# Mutating a nanobody against pyocin activator protein PrtN

The target was pyocin activator protein PrtN, from Pseudomonadota.

Target sequence: MECTTLKTVFLLMAQYDARAVIPIEWVARDFFSHLTADNLVRKISAGAIALPLVRMEDSVRSAKGISLLDLAAYIDRRVEAARKECRQLTGQGGR

Starting nanobody, numbered sequentially rather than by an antibody scheme: QVQLQESGGGLVQAGGSLRLSCKASGITLSDFYVTWYRQAPGKERELVALIDPDSETETVDSVKGRFTISRDNVQNTVYLEMNNLKPEDTAVYYCNALSVLTYVAYWGQGTQVTVSS

The predicted pose of the binder on its target:
């Protein structure tokens, strides 16, 4: 079940000047700095990263990007997973 | 045909108030993230405030408490109420609408706000 907070959408809209689809090279640079854009595409295509990939045309060499709204939802999911792990490691999830 | 039309700008003295309007035709703004941006001379455009389809809002810290974004679905209009205006608020103000359904974005042509000291 996806949950996108307004704060994440707000921050991404500020960072990307309300661009609806963010170029994959920018997503890699800004959120996957350990990956090249090609490696990010490969991981998305393999299902290892749960982000819908937008292709601008039906070519392998087509420009690729990520919807701003889908990126916001992905960030929120990653943050919630990190919060859950933190609770488990500190014993807070058990009460 | 989709159009966003900003209005309500003008010249005002510091400490004064203005209410900007972003009226839409060809789309229903209640289905959009609607954002106000501003661009001062010689500066990059910056985000000011956002209202989502559920009418939840965010504003940047520099205008928090002074600016309020709101929506009137009957008029298909989003407002930016600006109070306690300062000379640094001088800019062209633009509205932007981003569809949650189609990911298409629309921009208005802007309205000038000038705050004299």
């Amino acid at each position: 079940m996806e949950c996108t907070t307004l704060k994440t959408v707000f921050l991404l809209m500020a960072q990307y000047d309300a661009r609806a689809v963010i170029p994959i090279e920018w997503v890699a640079r800004d959120f996957f700095s350990h990956l090249t854009a090609d490696n990010l595409v490969r991981k998305i295509s393999a299902g290892a990263i749960a982000l819908p990939l937008v292709r601008m045309e039906d070519s392998v060499r087509s420009a690729k990007g990520i919807s701003l709204l889908d990126l916001a939802a992905y960030i929120d999911r990653r943050v919630e997973a990190a919060r859950k792990e933190c609770r488990q490691l500190t014993g807070q999830g058990g009460r | 045909q989709v159009q966003l039309q900003e209005s309500g700008g003008g010249l005002v003295q510091a400490g004064g108030s203005l209410r900007l309007s972003c009226k839409a035709s060809g789309i229903t703004l209640s289905d959009f993230y609607v954002t106000w941006y501003r661009q001062a001379p010689g500066k990059e455009r910056e985000l000011v405030a956002l209202i989502d389809p559920d009418s939840e809002t965010e504003t940047v810290d520099s205008v928090k408490g002074r600016f309020t974004i709101s929506r009137d679905n009957v008029q298909n209009t989003v407002y930016l109420e600006m109070n306690n205006l300062k000379p640094e608020d001088t800019a062209v103000y633009y509205c932007n609408a981003l569809s949650v359904l189609t990911y298409v974005a629309y921009w208005g042509q802007g309205t000038q706000v000038t705050v004299s000291s």

Nothing here was measured: the structures were predicted, and each mutation's effect was inferred from how a model judged the interface.

## The helical face around target L6, F10 and M13

Round 1 changed the nanobody's Y to L at position 33 and N to M at position 96. The pair was predicted to be harmful. Y33, in CDR1, had rested against target L6, V9 and L69, while N96, in CDR3, had only grazed target M13 and A18. The variant could not be placed reliably. Leucine may have lacked the ring's reach, or methionine may have crowded its site.

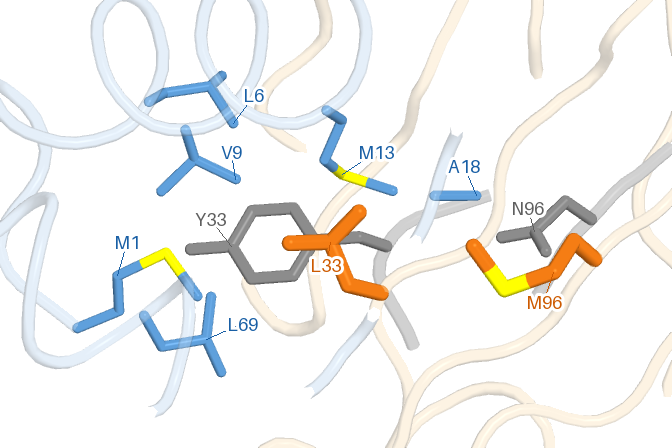
Y to L at 33 and N to M at 96 near target L6, V9, M13, A18 and L69, with old side chains gray, new ones orange and target residues blue. The close-ups each come from a single predicted structure, whose polar contacts are dashed; the description keeps to bonds found in a majority of the models.

Round 2 mutated CDR2, with E to V at position 56 and E to Y at position 58. By the model, this variant was less likely to bind. E56 had hardly reached target L6, but E58 had lain along target L6 and F10. With no dependable pose to inspect, position 58 was the likelier cause only because it had more contact to lose.

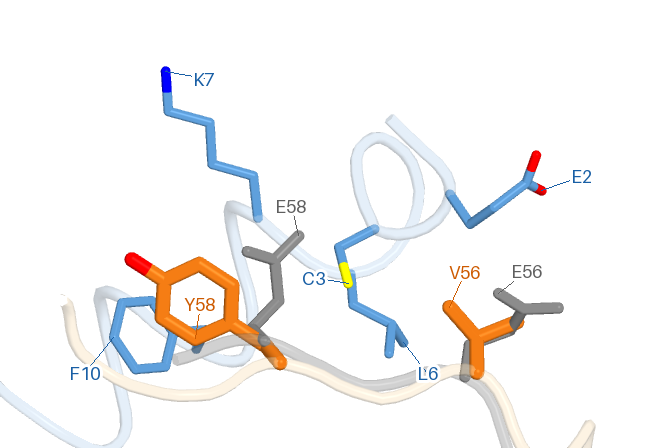
E to V at 56 and E to Y at 58, with target L6, K7 and F10.

In round 3, L became P at position 98, which was expected to reduce affinity. This CDR3 leucine had covered target M13 and A20, and the model found no convincing complex without it. Proline has less hydrophobic reach, lacks a backbone NH and restricts the chain, so it could have disturbed both the packing and the shape of CDR3.

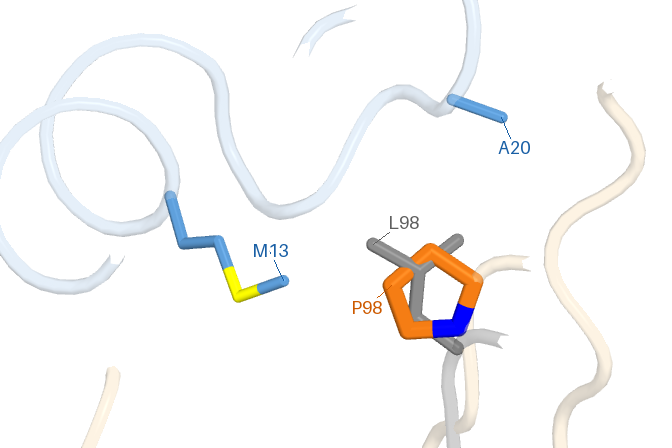
L to P at 98, with target M13 and A20.

Round 4 combined T to E at position 35 with E to D at position 58. The calculation disfavored the pair. T35, in CDR1, had just brushed target M13, whose nonpolar side chain would offer a carboxylate little compensation for lost water. Aspartate at 58 kept the charge but shortened the stretch that had met target L6 and F10. Either could have left the pose as uncertain as it was.

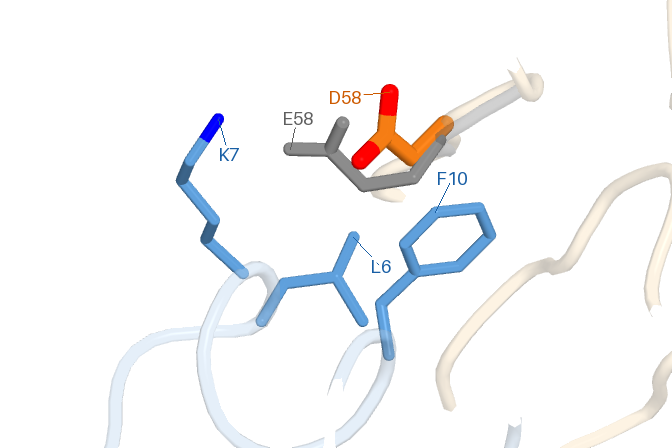
E to D at 58, overlaid on the earlier design's pose, with target L6, K7 and F10.

## Where CDR2 and CDR3 meet the target

Round 5 introduced T to Y at position 57 and S to D at position 99. The predicted effect was neutral, and neither was kept. Before and after, residue 57 skimmed target L6 and residue 99 skimmed target L69, while the nanobody's Y33 traded contact with target L6 for M13. Both mutated positions seemed peripheral enough to tolerate a ring or a charge.

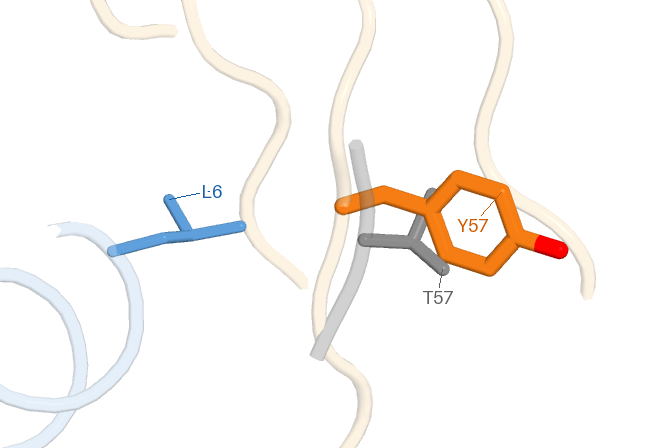
T to Y at 57, with target L6.

The mutations in round 6 were Y to K at position 33 and Y to D at position 103. Their predicted effect was negative. The two tyrosines had shared target L69, with Y33 also meeting target L6 and V9, and Y103, in CDR3, meeting target S67. No trustworthy pose emerged. Charged groups were probably poor substitutes on this largely nonpolar surface, though their separate costs were unknown.

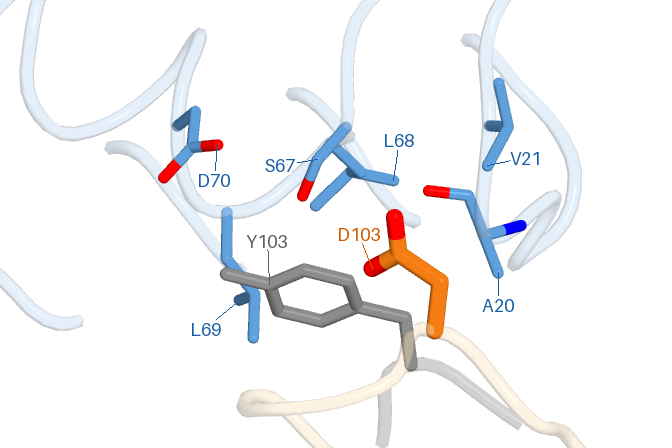
Y to D at 103, overlaid on the earlier design's pose, with target V21, S67, L69 and D70.

Round 7 made L to M at position 50 and N to S at position 96. The pair was predicted to be harmless but no improvement, and was not carried forward. In CDR2, L50 had contacted target L6 and F10, and methionine added V9 and M13. Serine at 96 gave up a faint touch on target M13 and kept one on A18. The broader hydrophobic contact brought no net predicted gain.

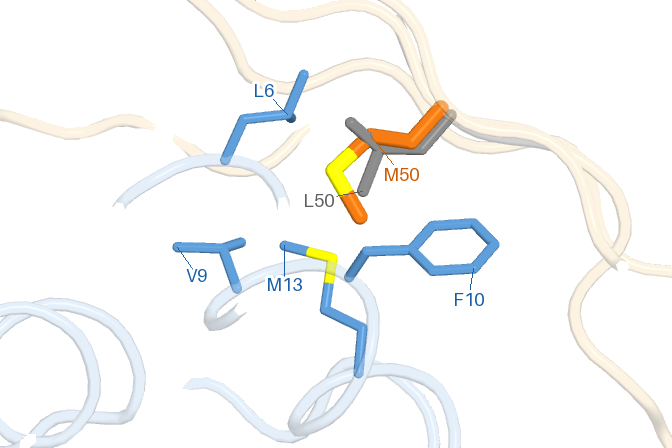
L to M at 50, with target L6, V9, F10 and M13.

Round 8 paired D to H at position 52 with E to F at position 58. Affinity was expected to fall. Both CDR2 acids had leaned on target L6, and E58 on target F10 too. The variant's placement was unreliable. As in round 2, an aromatic ring at 58 might have looked a natural partner for F10, but that did not guarantee room for it, and the histidine could equally have been responsible.

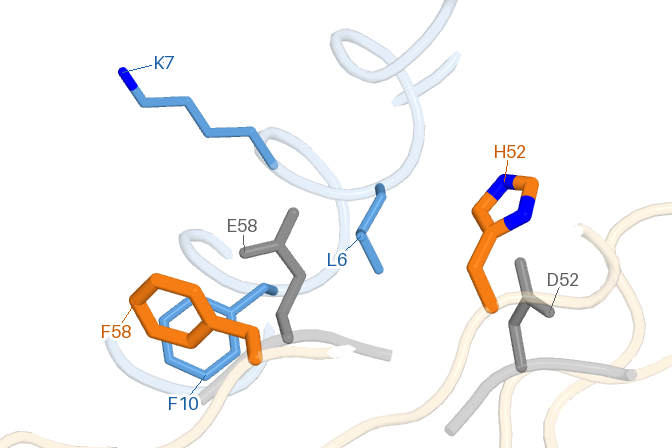
D to H at 52 and E to F at 58, with target L6, K7 and F10.

For round 9, T became D at position 35 and E became Q at position 58. The model rated the variant less likely to bind, and gave it no firm pose. Glutamine preserved the length that had reached target L6 and F10 but removed the charge near target K7. Aspartate put a charge close to target M13. Either was a plausible cost.

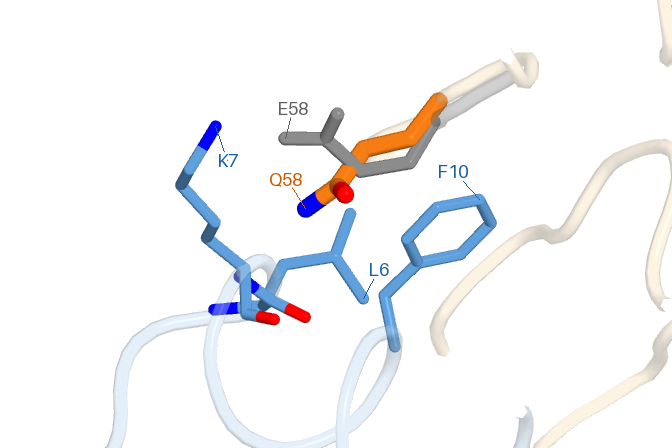
E to Q at 58, overlaid on the earlier design's pose, with target L6, K7 and F10.

## The framework sheet's CDR positions near target M13

Round 10 changed T to S at position 35. The calculation favored it, and it became the current lead. Serine touched target M13 only lightly, as threonine had, so the contacts did not explain the gain. Removing a methyl group while keeping the hydroxyl may have let neighboring side chains settle better.

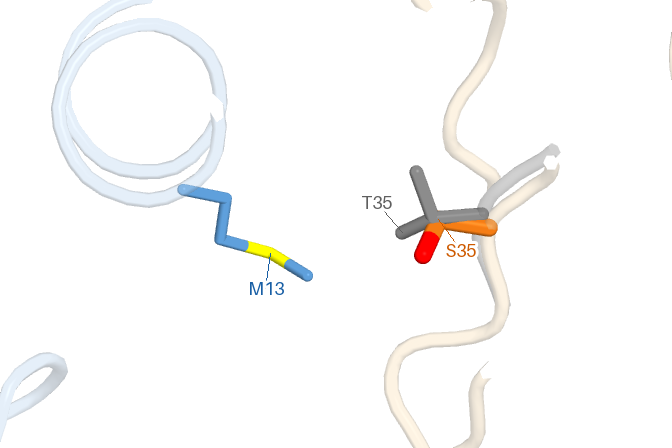
T to S at 35, with target M13.

Round 11 changed L to D at position 50. This was predicted to be very harmful. In the current lead, L50 nestled among target L6, V9, F10 and M13, and with aspartate the model could not settle on a complex. Burying a carboxylate among four nonpolar residues was probably too costly, consistent with the tolerance for methionine in round 7.

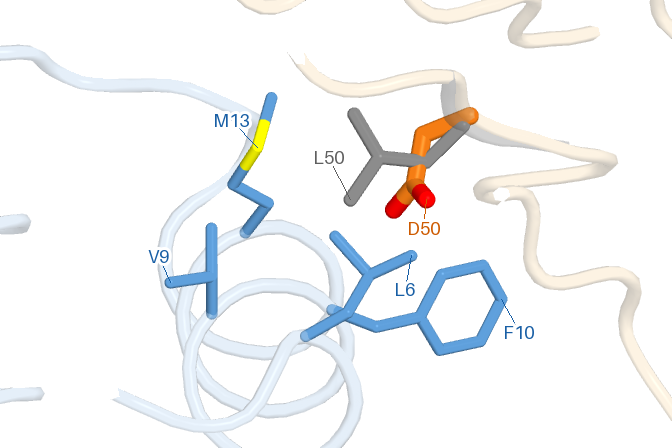
L to D at 50, overlaid on the earlier design's pose, with target L6, V9, F10 and M13.

## CDR3 and the target's loop and strands

Round 12 brought S to G at position 99 and Y to L at position 103. The pair was expected to enhance affinity, and both joined the current lead. Residue 99 remained at the fringe of target L69. Y103 had by then been lying against target S67 and hydrogen bonding to target D70, whereas leucine met V21 on a target strand. That nonpolar contact may have outweighed the lost bond, or glycine may have eased the loop's turn.

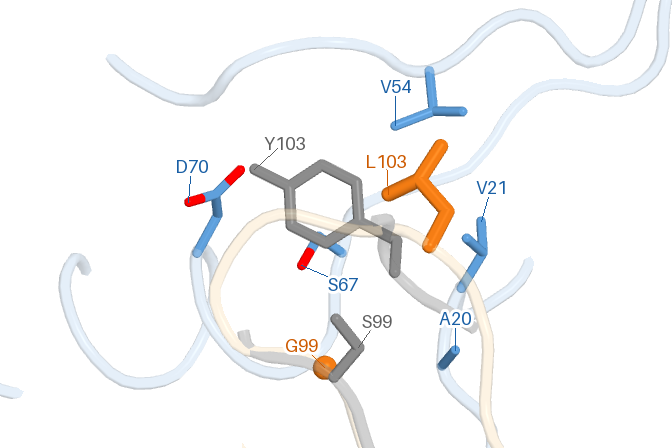
S to G at 99 and Y to L at 103, with target V21, S67 and D70.

In round 13, S became Y at position 35 and L became I at position 103. The predicted effect was strongly negative, and no credible pose remained. Tyrosine put a large ring where serine had scarcely met target M13, possibly with no space for it. Isoleucine branches nearer the backbone than leucine and might also have fitted target V21 less well.

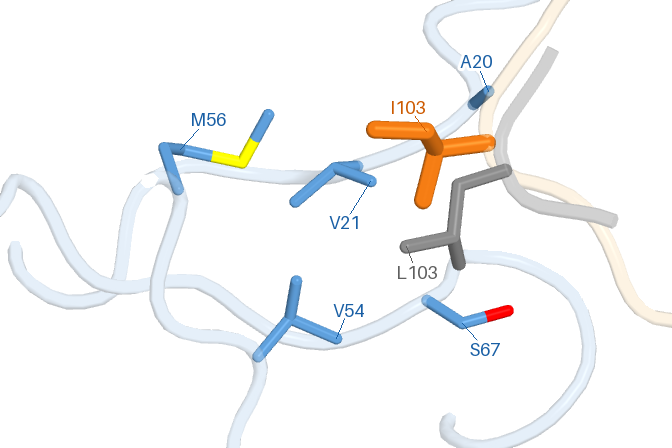
L to I at 103, overlaid on the earlier design's pose, with target V21, V54 and S67.

Round 14 joined E to I at position 58 with N to L at position 96. By the model, the variant was far less likely to bind. E58 had been contacting target K7 as well as L6 and F10, and isoleucine could not complement the lysine's charge. Leucine replaced a polar residue at the margin of target M13 and A18. The pose was too uncertain to show which mattered.

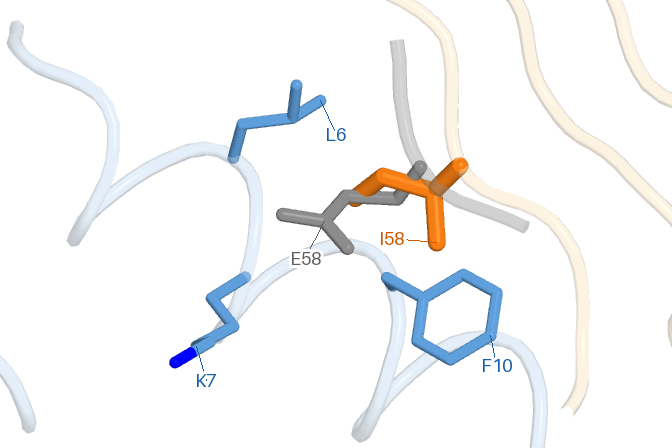
E to I at 58, with target L6, K7 and F10.

Round 15 substituted S to L at position 35 and L to M at position 103. The calculation heavily disfavored them and yielded no clear binding arrangement. Methionine could in principle have kept a nonpolar contact with target V21. That pointed toward crowding at 35, beside target M13, although the two mutations were not tested apart.

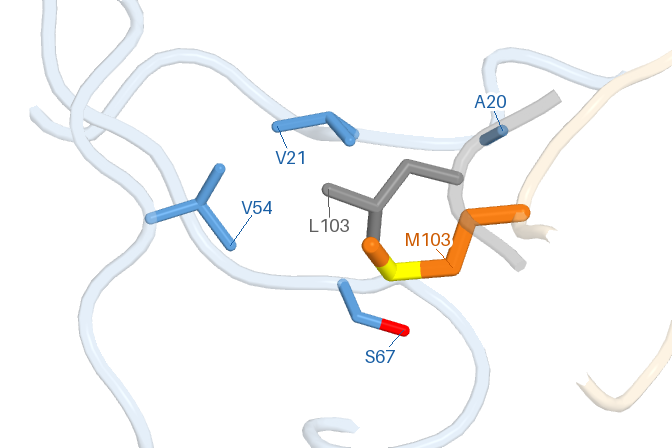
L to M at 103, with target V21, V54 and S67.

Round 16 made V to A at position 104 and A to S at position 105. The pair was predicted to be helpful, and both entered the current lead. Residue 104 still only brushed target A20. A105 had grazed target A18 and A20, whereas serine hydrogen bonded to the A18 backbone. The nanobody's N96 also gained packing against target A18, and its W107 against target D17. The hydroxyl plausibly secured this target loop, though the smaller residue at 104 may have contributed.

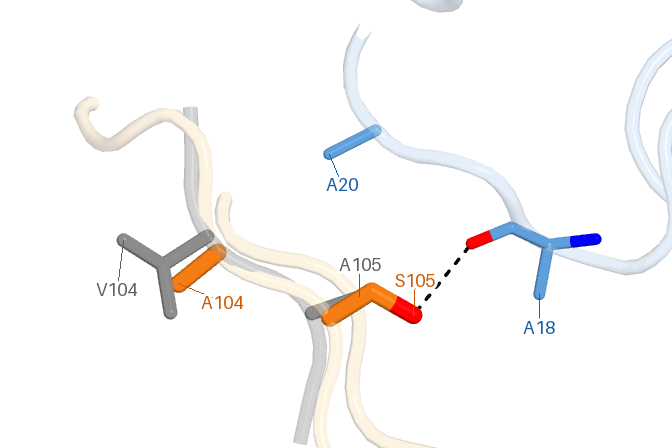
V to A at 104 and A to S at 105, with target A18 and A20.

## The whole interface

The best design came from round 16 and carried S35, G99, L103, A104 and S105. By the model, it was far more likely to bind than the starting nanobody, and its interface was confidently predicted.

Final sequence: QVQLQESGGGLVQAGGSLRLSCKASGITLSDFYVSWYRQAPGKERELVALIDPDSETETVDSVKGRFTISRDNVQNTVYLEMNNLKPEDTAVYYCNALGVLTLASYWGQGTQVTVSS

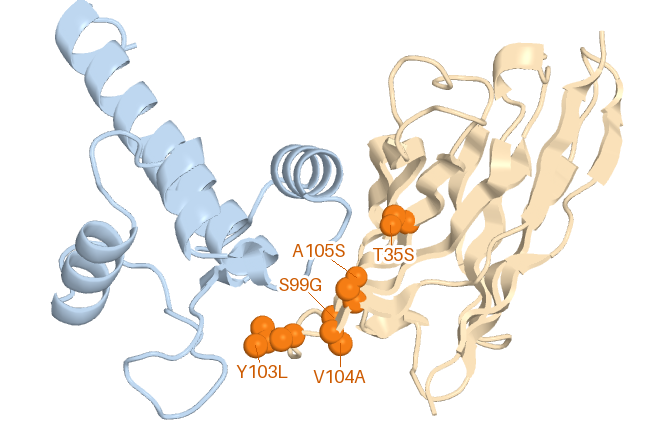
The final complex, with the target pale blue, the nanobody pale orange and side chains that differ from the start as orange spheres.

The predictions favored nonpolar cover for the target's helical L6, V9, F10, M13 and L69, supplied by the nanobody's Y33, L47, L50 and L98. Position 50 accepted leucine or methionine. At the edge, the nanobody's E58 lay along target L6 and F10 and ended with a salt bridge to target K7. Every variant replacing it was disfavored, though each carried a second mutation.

The target's loop called for polar partners. The nanobody's Y37 hydrogen bonded to the backbone of target M13 and A18, and S105 to that of A18, while R45 formed a salt bridge with target D17 and W107 packed alongside. Farther along, the favored design placed L103 against target V21 and V54.

At nanobody position 35 the model preferred a small serine, the only predicted gain traced to a single mutation. The clearest things to avoid were an acid at 50 and proline at 98. On the weaker evidence of paired mutations, the predictions also argued against bulk or charge at 35, large hydrophobic residues at 96, charge at 103, and giving up Y33 or E58.